The target was DNA polymerase III subunit chi from Pseudomonadota.

Target sequence: MTRIDFHLNVSDHLLYTCRLIRKAYGSGLKIVCYSTRPEVLENLDKLLWTFSEEDFLPHVLSGHPGVADTPIVLTDKADDISHYDLLINLDEQWPPFFARFERLVEIVGTDESNKALARQRYKFYKERGYPLNTFDRATA

Starting antibody Fv, with each chain numbered sequentially: VH: EVKLLESGGGLVQPGGSQKLSCAASGFTFSKYFMSWVRQAPGKGLEWIGEIRPGSGSVNYTPSLKDKFIISRDNAKNTLYLQMSKVRSEDTALYYCARSTAKGMDYWGQGTTLTVSS VL: DIVMTQAAFSNPVTLGTSASISCRSSKSLSKSYGLIFLYWYLQKPGQSPQLLIYQLSNRASGVPDRFSSSGSGTDFTLRISRVEAEDVGVYYCAQLLNFKYTFGGGTKLEIK

Backbone model:
Amino acid sequence: MTRIDFHLNVSDHLLYTCRLIRKAYGSGLKIVCYSTRPEVLENLDKLLWTFSEEDFLPHVLSGHPGVADTPIVLTDKADDISHYDLLINLDEQWPPFFARFERLVEIVGTDESNKALARQRYKFYKERGYPLNTFDRATA
Amino acid sequence: EVKLLESGGGLVQPGGSQKLSCAASGFTFSKYFMSWVRQAPGKGLEWIGEIRPGSGSVNYTPSLKDKFIISRDNAKNTLYLQMSKVRSEDTALYYCARSTAKGMDYWGQGTTLTVSS
Amino acid sequence: DIVMTQAAFSNPVTLGTSASISCRSSKSLSKSYGLIFLYWYLQKPGQSPQLLIYQLSNRASGVPDRFSSSGSGTDFTLRISRVEAEDVGVYYCAQLLNFKYTFGGGTKLEIK
């Protein structure tokens, strides 16, 4: 059953996602990042190229010919998915294919509308009995 | 210090071809998206296109894609803009810029192309 | 395609007072994780453009805190508190969507 972690009060979503991807990739995991918003995926793509001077994080957007052989995939659809270790949700709705994954990470920002939609996703997972953990990332 | 220096401008006849260069230093050029932007005299900024690291594929402003070819040579830390069949409306100051998720954060000084009959 | 619209000139301002520069998009720019992919650039007289604001409200490195930006939907505003002589120039808004950058026409800041 998919383990679901909510990372709350994240002030810089895309940079936080890059750090999470680096840690997970360094541990040997393969990662899928999901969003229906093309600007989110575009900006994550650019940031992954320059995020760390020391690390090369091999990644592709969905639709790329190499998607099946790439450990980090940025996607808006299920069709390109070939590995199921870790799903990172960068969308306001739950990914429809999330239950295929060993782990799902939900990243919630500081914006009130983003938080409200995240509460709906949390309730959805809770009502269906998924294992849930929350981690508050507010900097104090 | 990040530096971008455009060159290859000057006077070109209508219908001619020109290749502009942008020499980059102070950063790992091969890891960055790079853009060309032009500014006609007395006019605003017009984005021409952007080249990816890795594959080197290019996204162009659609109306310009058959006119311009953006390429890069990572061994020389150089960005290129090849123009063909130039017209008077291509007279402009041409900038190269480093593109990031946070926008175009460093710009060169520009090189002027003048298309004169 | 998205069109970004700016007035060619701001209302003239006195040094030390605040100025506002408006930008309107032809389509609503939707939030994603509290972010709107709207940018502001300044071109000072005789100089190359410089990035001021990225993703609606974040100041680029080295940009003073007297620059701020806000907006939603189709309407966006760059605000400059305590205008200084060095702030003279043309301010461009821009957006990034579907791998395409689109600039506004630019607004010239005028000082009385």

Every structure and binding outcome described here came from computation rather than experiment.

## Design 1: light-chain S32->Q

With light-chain S32->Q in CDR-L1, predicted affinity fell far below that of the starting antibody. The serine had rested against target R37, whereas the glutamine variant could not be placed reliably on the target. Both side chains are polar, so the extra length of glutamine may have been the difficulty. The starting antibody remained the running best.

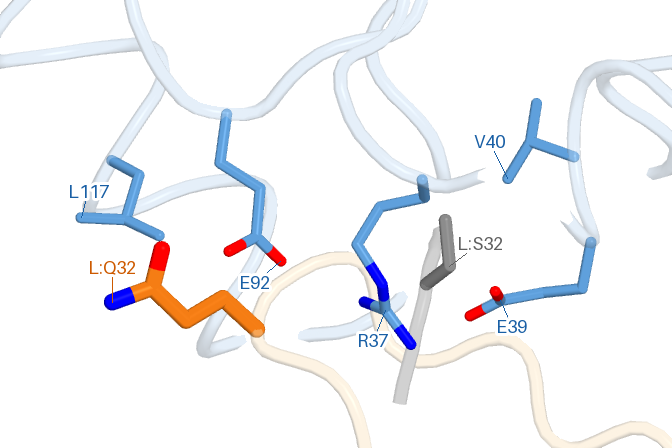
Light-chain S32->Q is shown near target R37, E39 and V40, with the old side chain gray, the new one orange and target residues blue. Dashes in these pictures mark polar contacts in a single prediction; some don't hold up in repeat predictions, and the text doesn't count them.

## Design 2: light-chain Q55->T

The CDR-L2 substitution light-chain Q55->T was predicted to be very harmful and was dropped. The glutamine had only grazed target N43, yet with the shorter, branched threonine no dependable complex emerged. So faint a contact did not explain so large a loss.

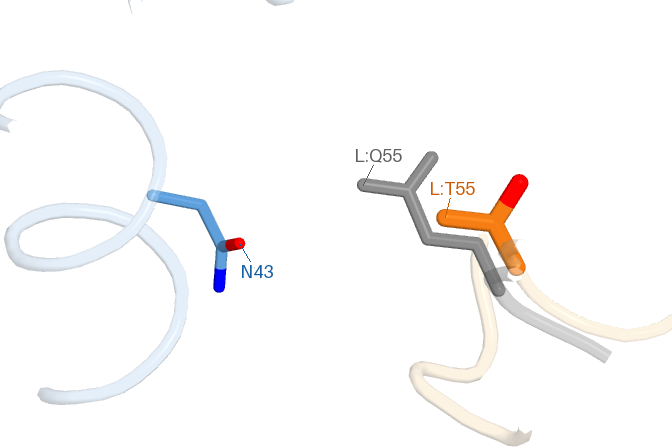
Light-chain Q55->T is shown beside target N43.

## Design 3: light-chain L97->R

Carrying light-chain L97->R in CDR-L3, the antibody was predicted to bind more tightly and became the running best. The leucine had lain against target E39. The arginine found no stable partner, although light-chain L35 gained a contact with target H13. A positive charge may have suited the acidic surroundings of target E39 better than a hydrocarbon did, even without a persistent salt bridge.

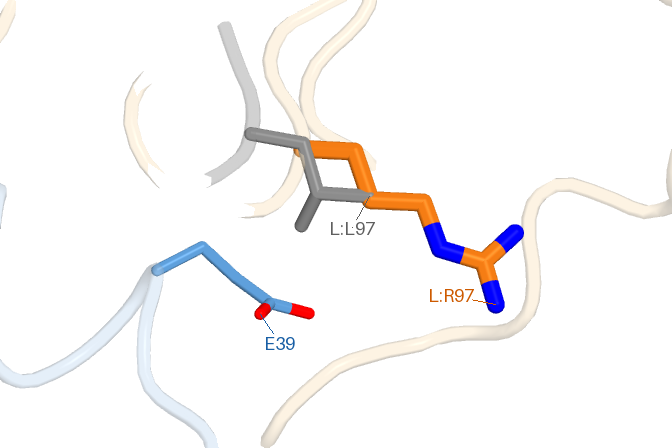
Light-chain L97->R is shown beside target E39.

## Design 4: light-chain K31->A

Predicted affinity fell sharply with light-chain K31->A in CDR-L1, so design 3 stayed the running best. The lysine had made a backbone hydrogen bond to target R37, and had both packed against and formed a salt bridge with target D111. The alanine variant had no well-defined binding position. Alanine retains the backbone groups, which suggested that the long, charged side chain mattered in this setting.

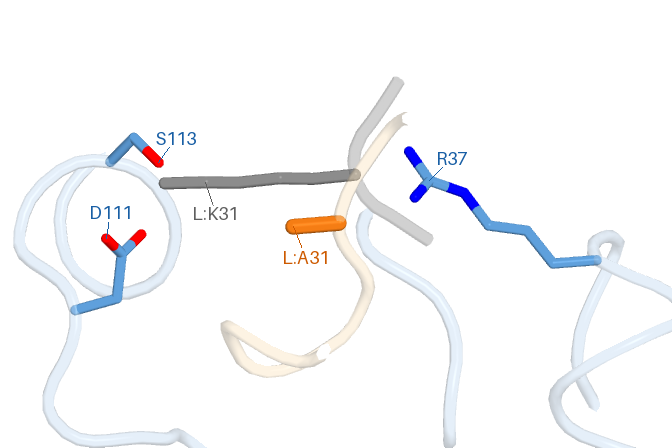
Light-chain K31->A is shown with target R37, D111 and S113.

## Design 5: light-chain S32->D/F99->K

Together, light-chain S32->D/F99->K were expected to hurt badly, and neither was kept. In the running best, light-chain S32 in CDR-L1 had hydrogen-bonded to target R37 and E39. Light-chain F99 in CDR-L3 had leaned on target E42 and bonded to it through the backbone. The variant yielded no trustworthy structure. Repulsion between the aspartate and target E39 was one plausible cause and loss of the aromatic ring another, but this design could not separate them.

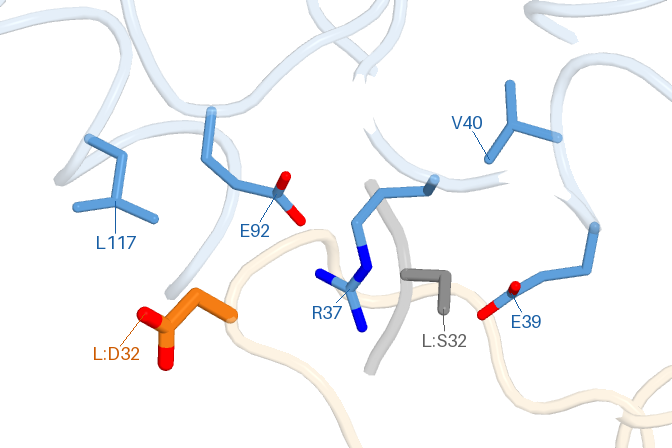
Light-chain S32->D is shown near target R37, E39 and V40.

## Design 6: heavy-chain F33->S

With heavy-chain F33->S in CDR-H1, the antibody was predicted to bind far more weakly, and the phenylalanine was retained. Its ring had lain against target K46, and without it the antibody's placement became uncertain. A lysine has a long hydrocarbon stem beneath its charged tip, which a ring can cover and a small polar serine probably could not.

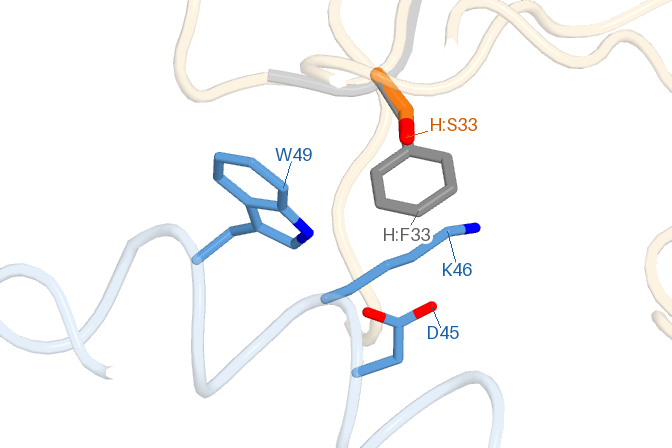
Heavy-chain F33->S is shown with target D45, K46 and W49.

## Design 7: light-chain F37->N

Light-chain F37->N in CDR-L1 raised predicted affinity greatly and joined light-chain R97 in a new running best. The phenylalanine had pressed against target E39, V40 and N43, a largely polar stretch of helix. The asparagine instead formed a hydrogen bond with target N43, plausibly satisfying a polar group that the ring had merely covered.

Contacts shifted elsewhere too. Heavy-chain Y32 gained a hydrogen bond to target E53, heavy-chain A101 traded its contact with target N43 for one with target K46, and light-chain S30 met target E39. A close approach of like charges between heavy-chain E50 and target E42 disappeared. So did the salt bridge from light-chain K31 to target D111, evidently dispensable in this arrangement. Some of the gain may have come from this wider resettling.

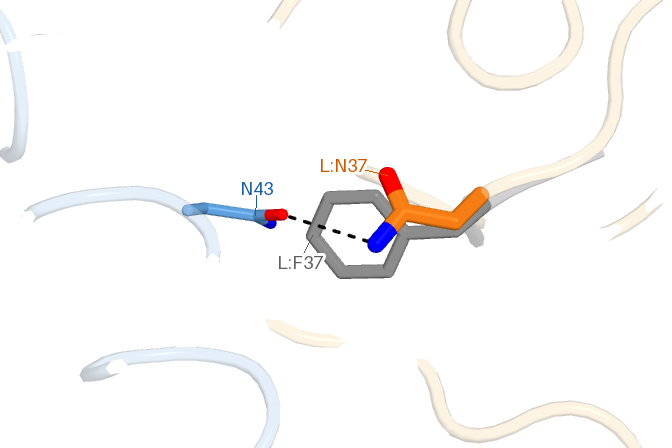
Light-chain F37->N is shown beside target N43.

## Design 8: light-chain Y33->F/N98->D

Predicted affinity was lower with light-chain Y33->F/N98->D, leaving design 7 as the running best. In CDR-L1, the tyrosine had nestled against target H13, L14 and V40 while hydrogen-bonding to target R37 and the backbone of target L90. Phenylalanine gave up those bonds but packed against target H13, L14, V40 and L90. In CDR-L3, the aspartate preserved the asparagine's backbone hydrogen bond to target E42.

Light-chain K31 and S32 gained hydrogen bonds to target R37, and the serine also bonded to target E39, while light-chain L96 lost contact with target K46. Placing a negative charge beside target E42 may have been costly, though neither substitution was tested alone.

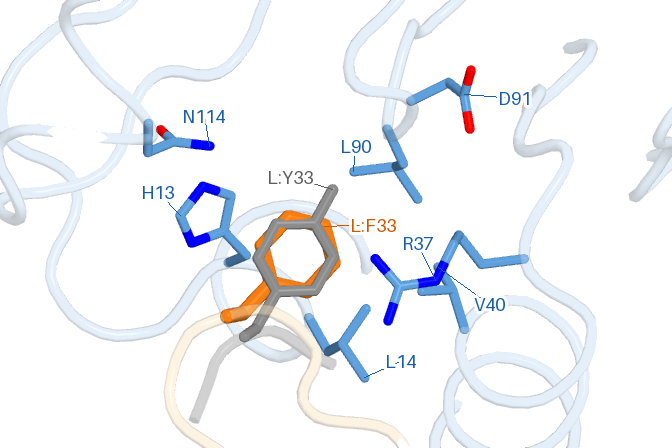
Light-chain Y33->F is shown among target H13, L14, R37, V40 and L90.

## Design 9: light-chain S30->N

Light-chain S30->N in CDR-L1 left predicted affinity essentially unchanged and was not carried forward. Like the serine, the asparagine touched target E39, and it added a hydrogen bond to that residue. Such a bond can bring little net benefit when both partners must give up bonds to water, which may have happened here.

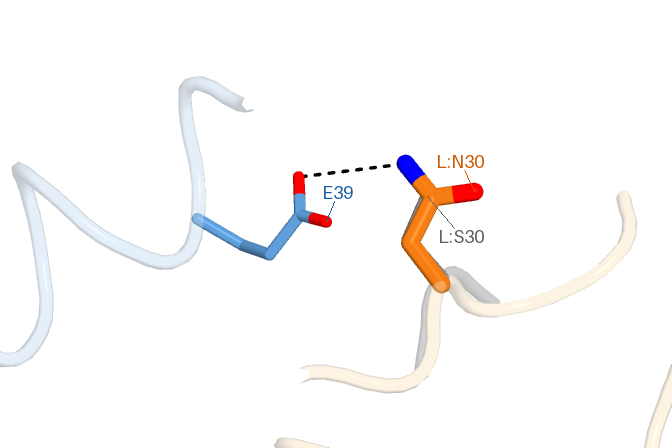
Light-chain S30->N is shown beside target E39.

## Design 10: light-chain S30->A/Y33->F

The CDR-L1 pair light-chain S30->A/Y33->F was predicted to be helpful, and both substitutions entered the running best. Alanine maintained the serine's contact with target E39. Phenylalanine again lacked the tyrosine's hydrogen bonds and settled against target H13, L14, V40 and L90, a mostly hydrophobic patch compatible with a plain aromatic ring.

Designs 8 and 10 shared a parent and this phenylalanine, yet moved in opposite directions, so the accompanying substitution mattered. Whether the phenylalanine itself helped remained unresolved.

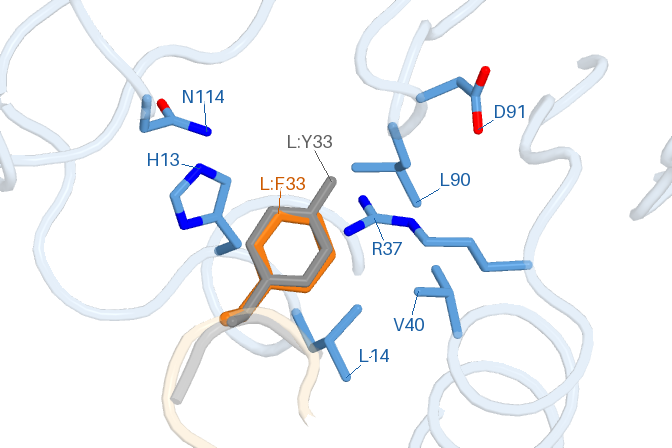
Light-chain Y33->F is shown with target H13, L14, R37, V40 and L90.

## Design 11: light-chain S32->D

On its own, light-chain S32->D made predicted affinity fall steeply, and it was discarded. The CDR-L1 serine had sat against target E39, and no convincing bound arrangement was found with aspartate. Charge repulsion was a reasonable inference, but neutral glutamine had also fared badly here, so limited room may have contributed as well.

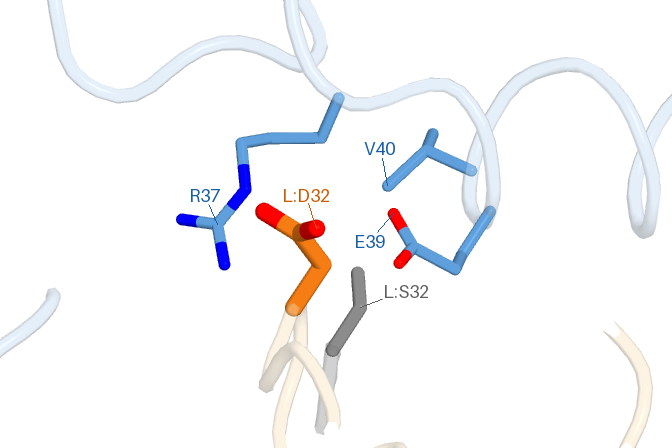
Light-chain S32->D is shown with target R37, E39 and V40.

## Design 12: light-chain Y101->F

Light-chain Y101->F in CDR-L3 was predicted to be harmless but no improvement, so the running best kept its tyrosine. The hydroxyl had hydrogen-bonded to target K46, which the phenylalanine only brushed. Light-chain L96 also lost its contact with that lysine. Neither interaction appeared to contribute much in this setting.

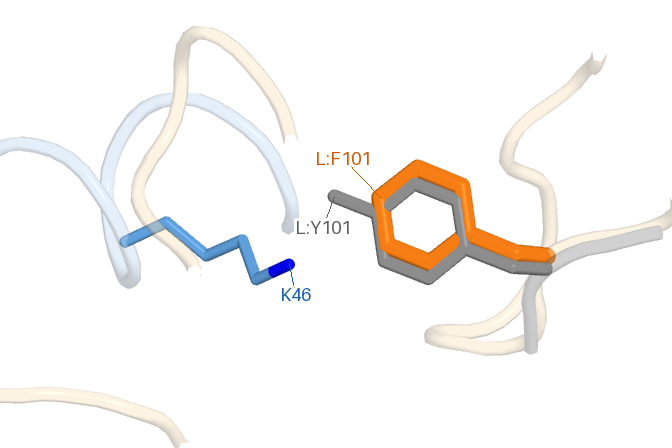
Light-chain Y101->F is shown beside target K46.

## Design 13: heavy-chain G54->H/light-chain F99->L

The design with heavy-chain G54->H/light-chain F99->L was predicted to bind more weakly and was set aside. In CDR-H2, histidine rested on target W49, which the glycine had scarcely reached. In CDR-L3, the phenylalanine had spanned target E42, D45, K46 and L61, whereas leucine touched only target E42 and lost the backbone hydrogen bond to it. Light-chain L96 also parted from target E42 and K46, while light-chain S32 gained a hydrogen bond to target E39. The thinner CDR-L3 packing was a likely cause, although a cost from replacing the flexible glycine could not be excluded.

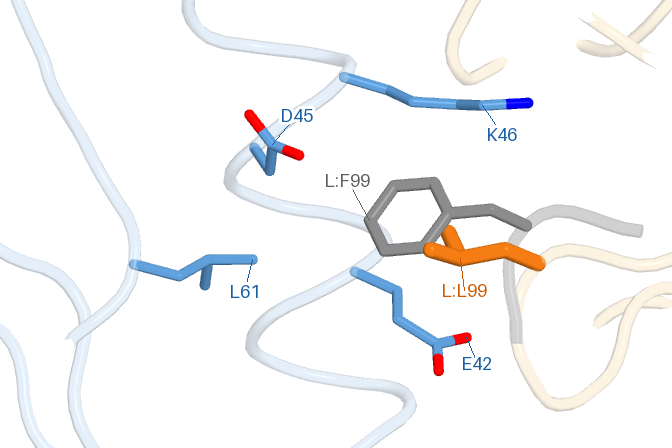
Light-chain F99->L is shown with target E42, D45, K46 and L61.

## Design 14: light-chain S32->G/L96->T

Predicted affinity was much lower with light-chain S32->G/L96->T, and the running best stood. In CDR-L1, glycine replaced the serine's packing against target E39 with a backbone hydrogen bond. In CDR-L3, threonine hydrogen-bonded to target E42, where leucine had covered both target E42 and K46. Heavy-chain A101 also lost its contacts with target K46 and L47. The new bonds may have been outweighed by lost packing or a more flexible loop, but the blame could not be assigned to either substitution.

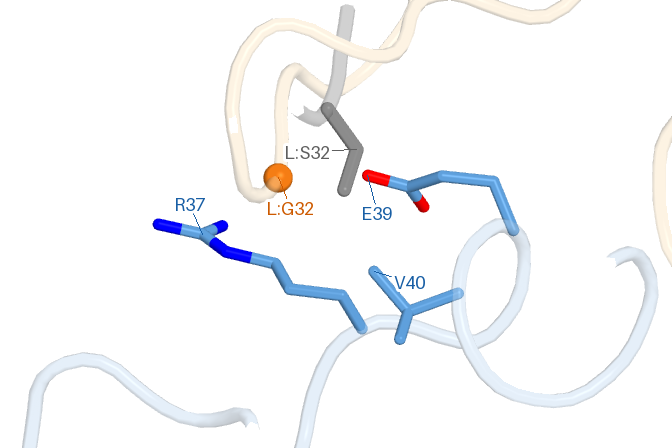
Light-chain S32->G is shown with target R37, E39 and V40.

## The final design and what the predictions favored

Design 10 was the best overall, with a far higher predicted affinity than the starting antibody and a confidently modelled interface. It carried light-chain S30->A/Y33->F/F37->N/L97->R and an unchanged heavy chain.

Final sequence: VH: EVKLLESGGGLVQPGGSQKLSCAASGFTFSKYFMSWVRQAPGKGLEWIGEIRPGSGSVNYTPSLKDKFIISRDNAKNTLYLQMSKVRSEDTALYYCARSTAKGMDYWGQGTTLTVSS VL: DIVMTQAAFSNPVTLGTSASISCRSSKSLAKSFGLINLYWYLQKPGQSPQLLIYQLSNRASGVPDRFSSSGSGTDFTLRISRVEAEDVGVYYCAQLRNFKYTFGGGTKLEIK

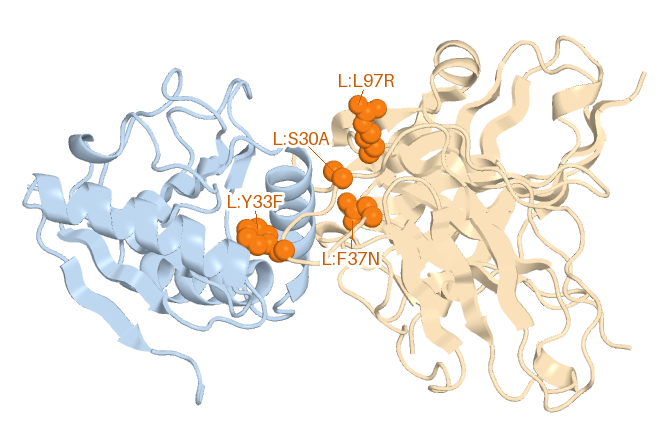
The whole final complex is shown with the target pale blue, the binder pale orange and the side chains that differ from the start as orange spheres.

The predictions favored a binder that combined packing with matched polar groups along the target's helical surface from E39 to T50. The clearest gain came from a compact hydrogen-bonding residue, light-chain N37, opposite target N43. Aromatic heavy-chain F33 covered target K46 and W49, and bulky nonpolar light-chain L96 and F99 lay over target E42 and K46, although those two were only changed in pairs. Heavy-chain E50 and R52 formed salt bridges with target K46 and D45 respectively, and heavy-chain K31 bonded to the target backbone around S52, but none of these was varied.

Elsewhere, the favored light chain had a ring at position 33 against target H13, L14, V40 and L90, together with alanine at 30, lysine at 31, serine at 32 and arginine at 97. The predictions argued against larger or acidic residues at light-chain 32, against trimming heavy-chain F33 or light-chain K31 and Q55, and more tentatively against an acid beside target E42. An added hydrogen bond did not by itself ensure higher predicted affinity.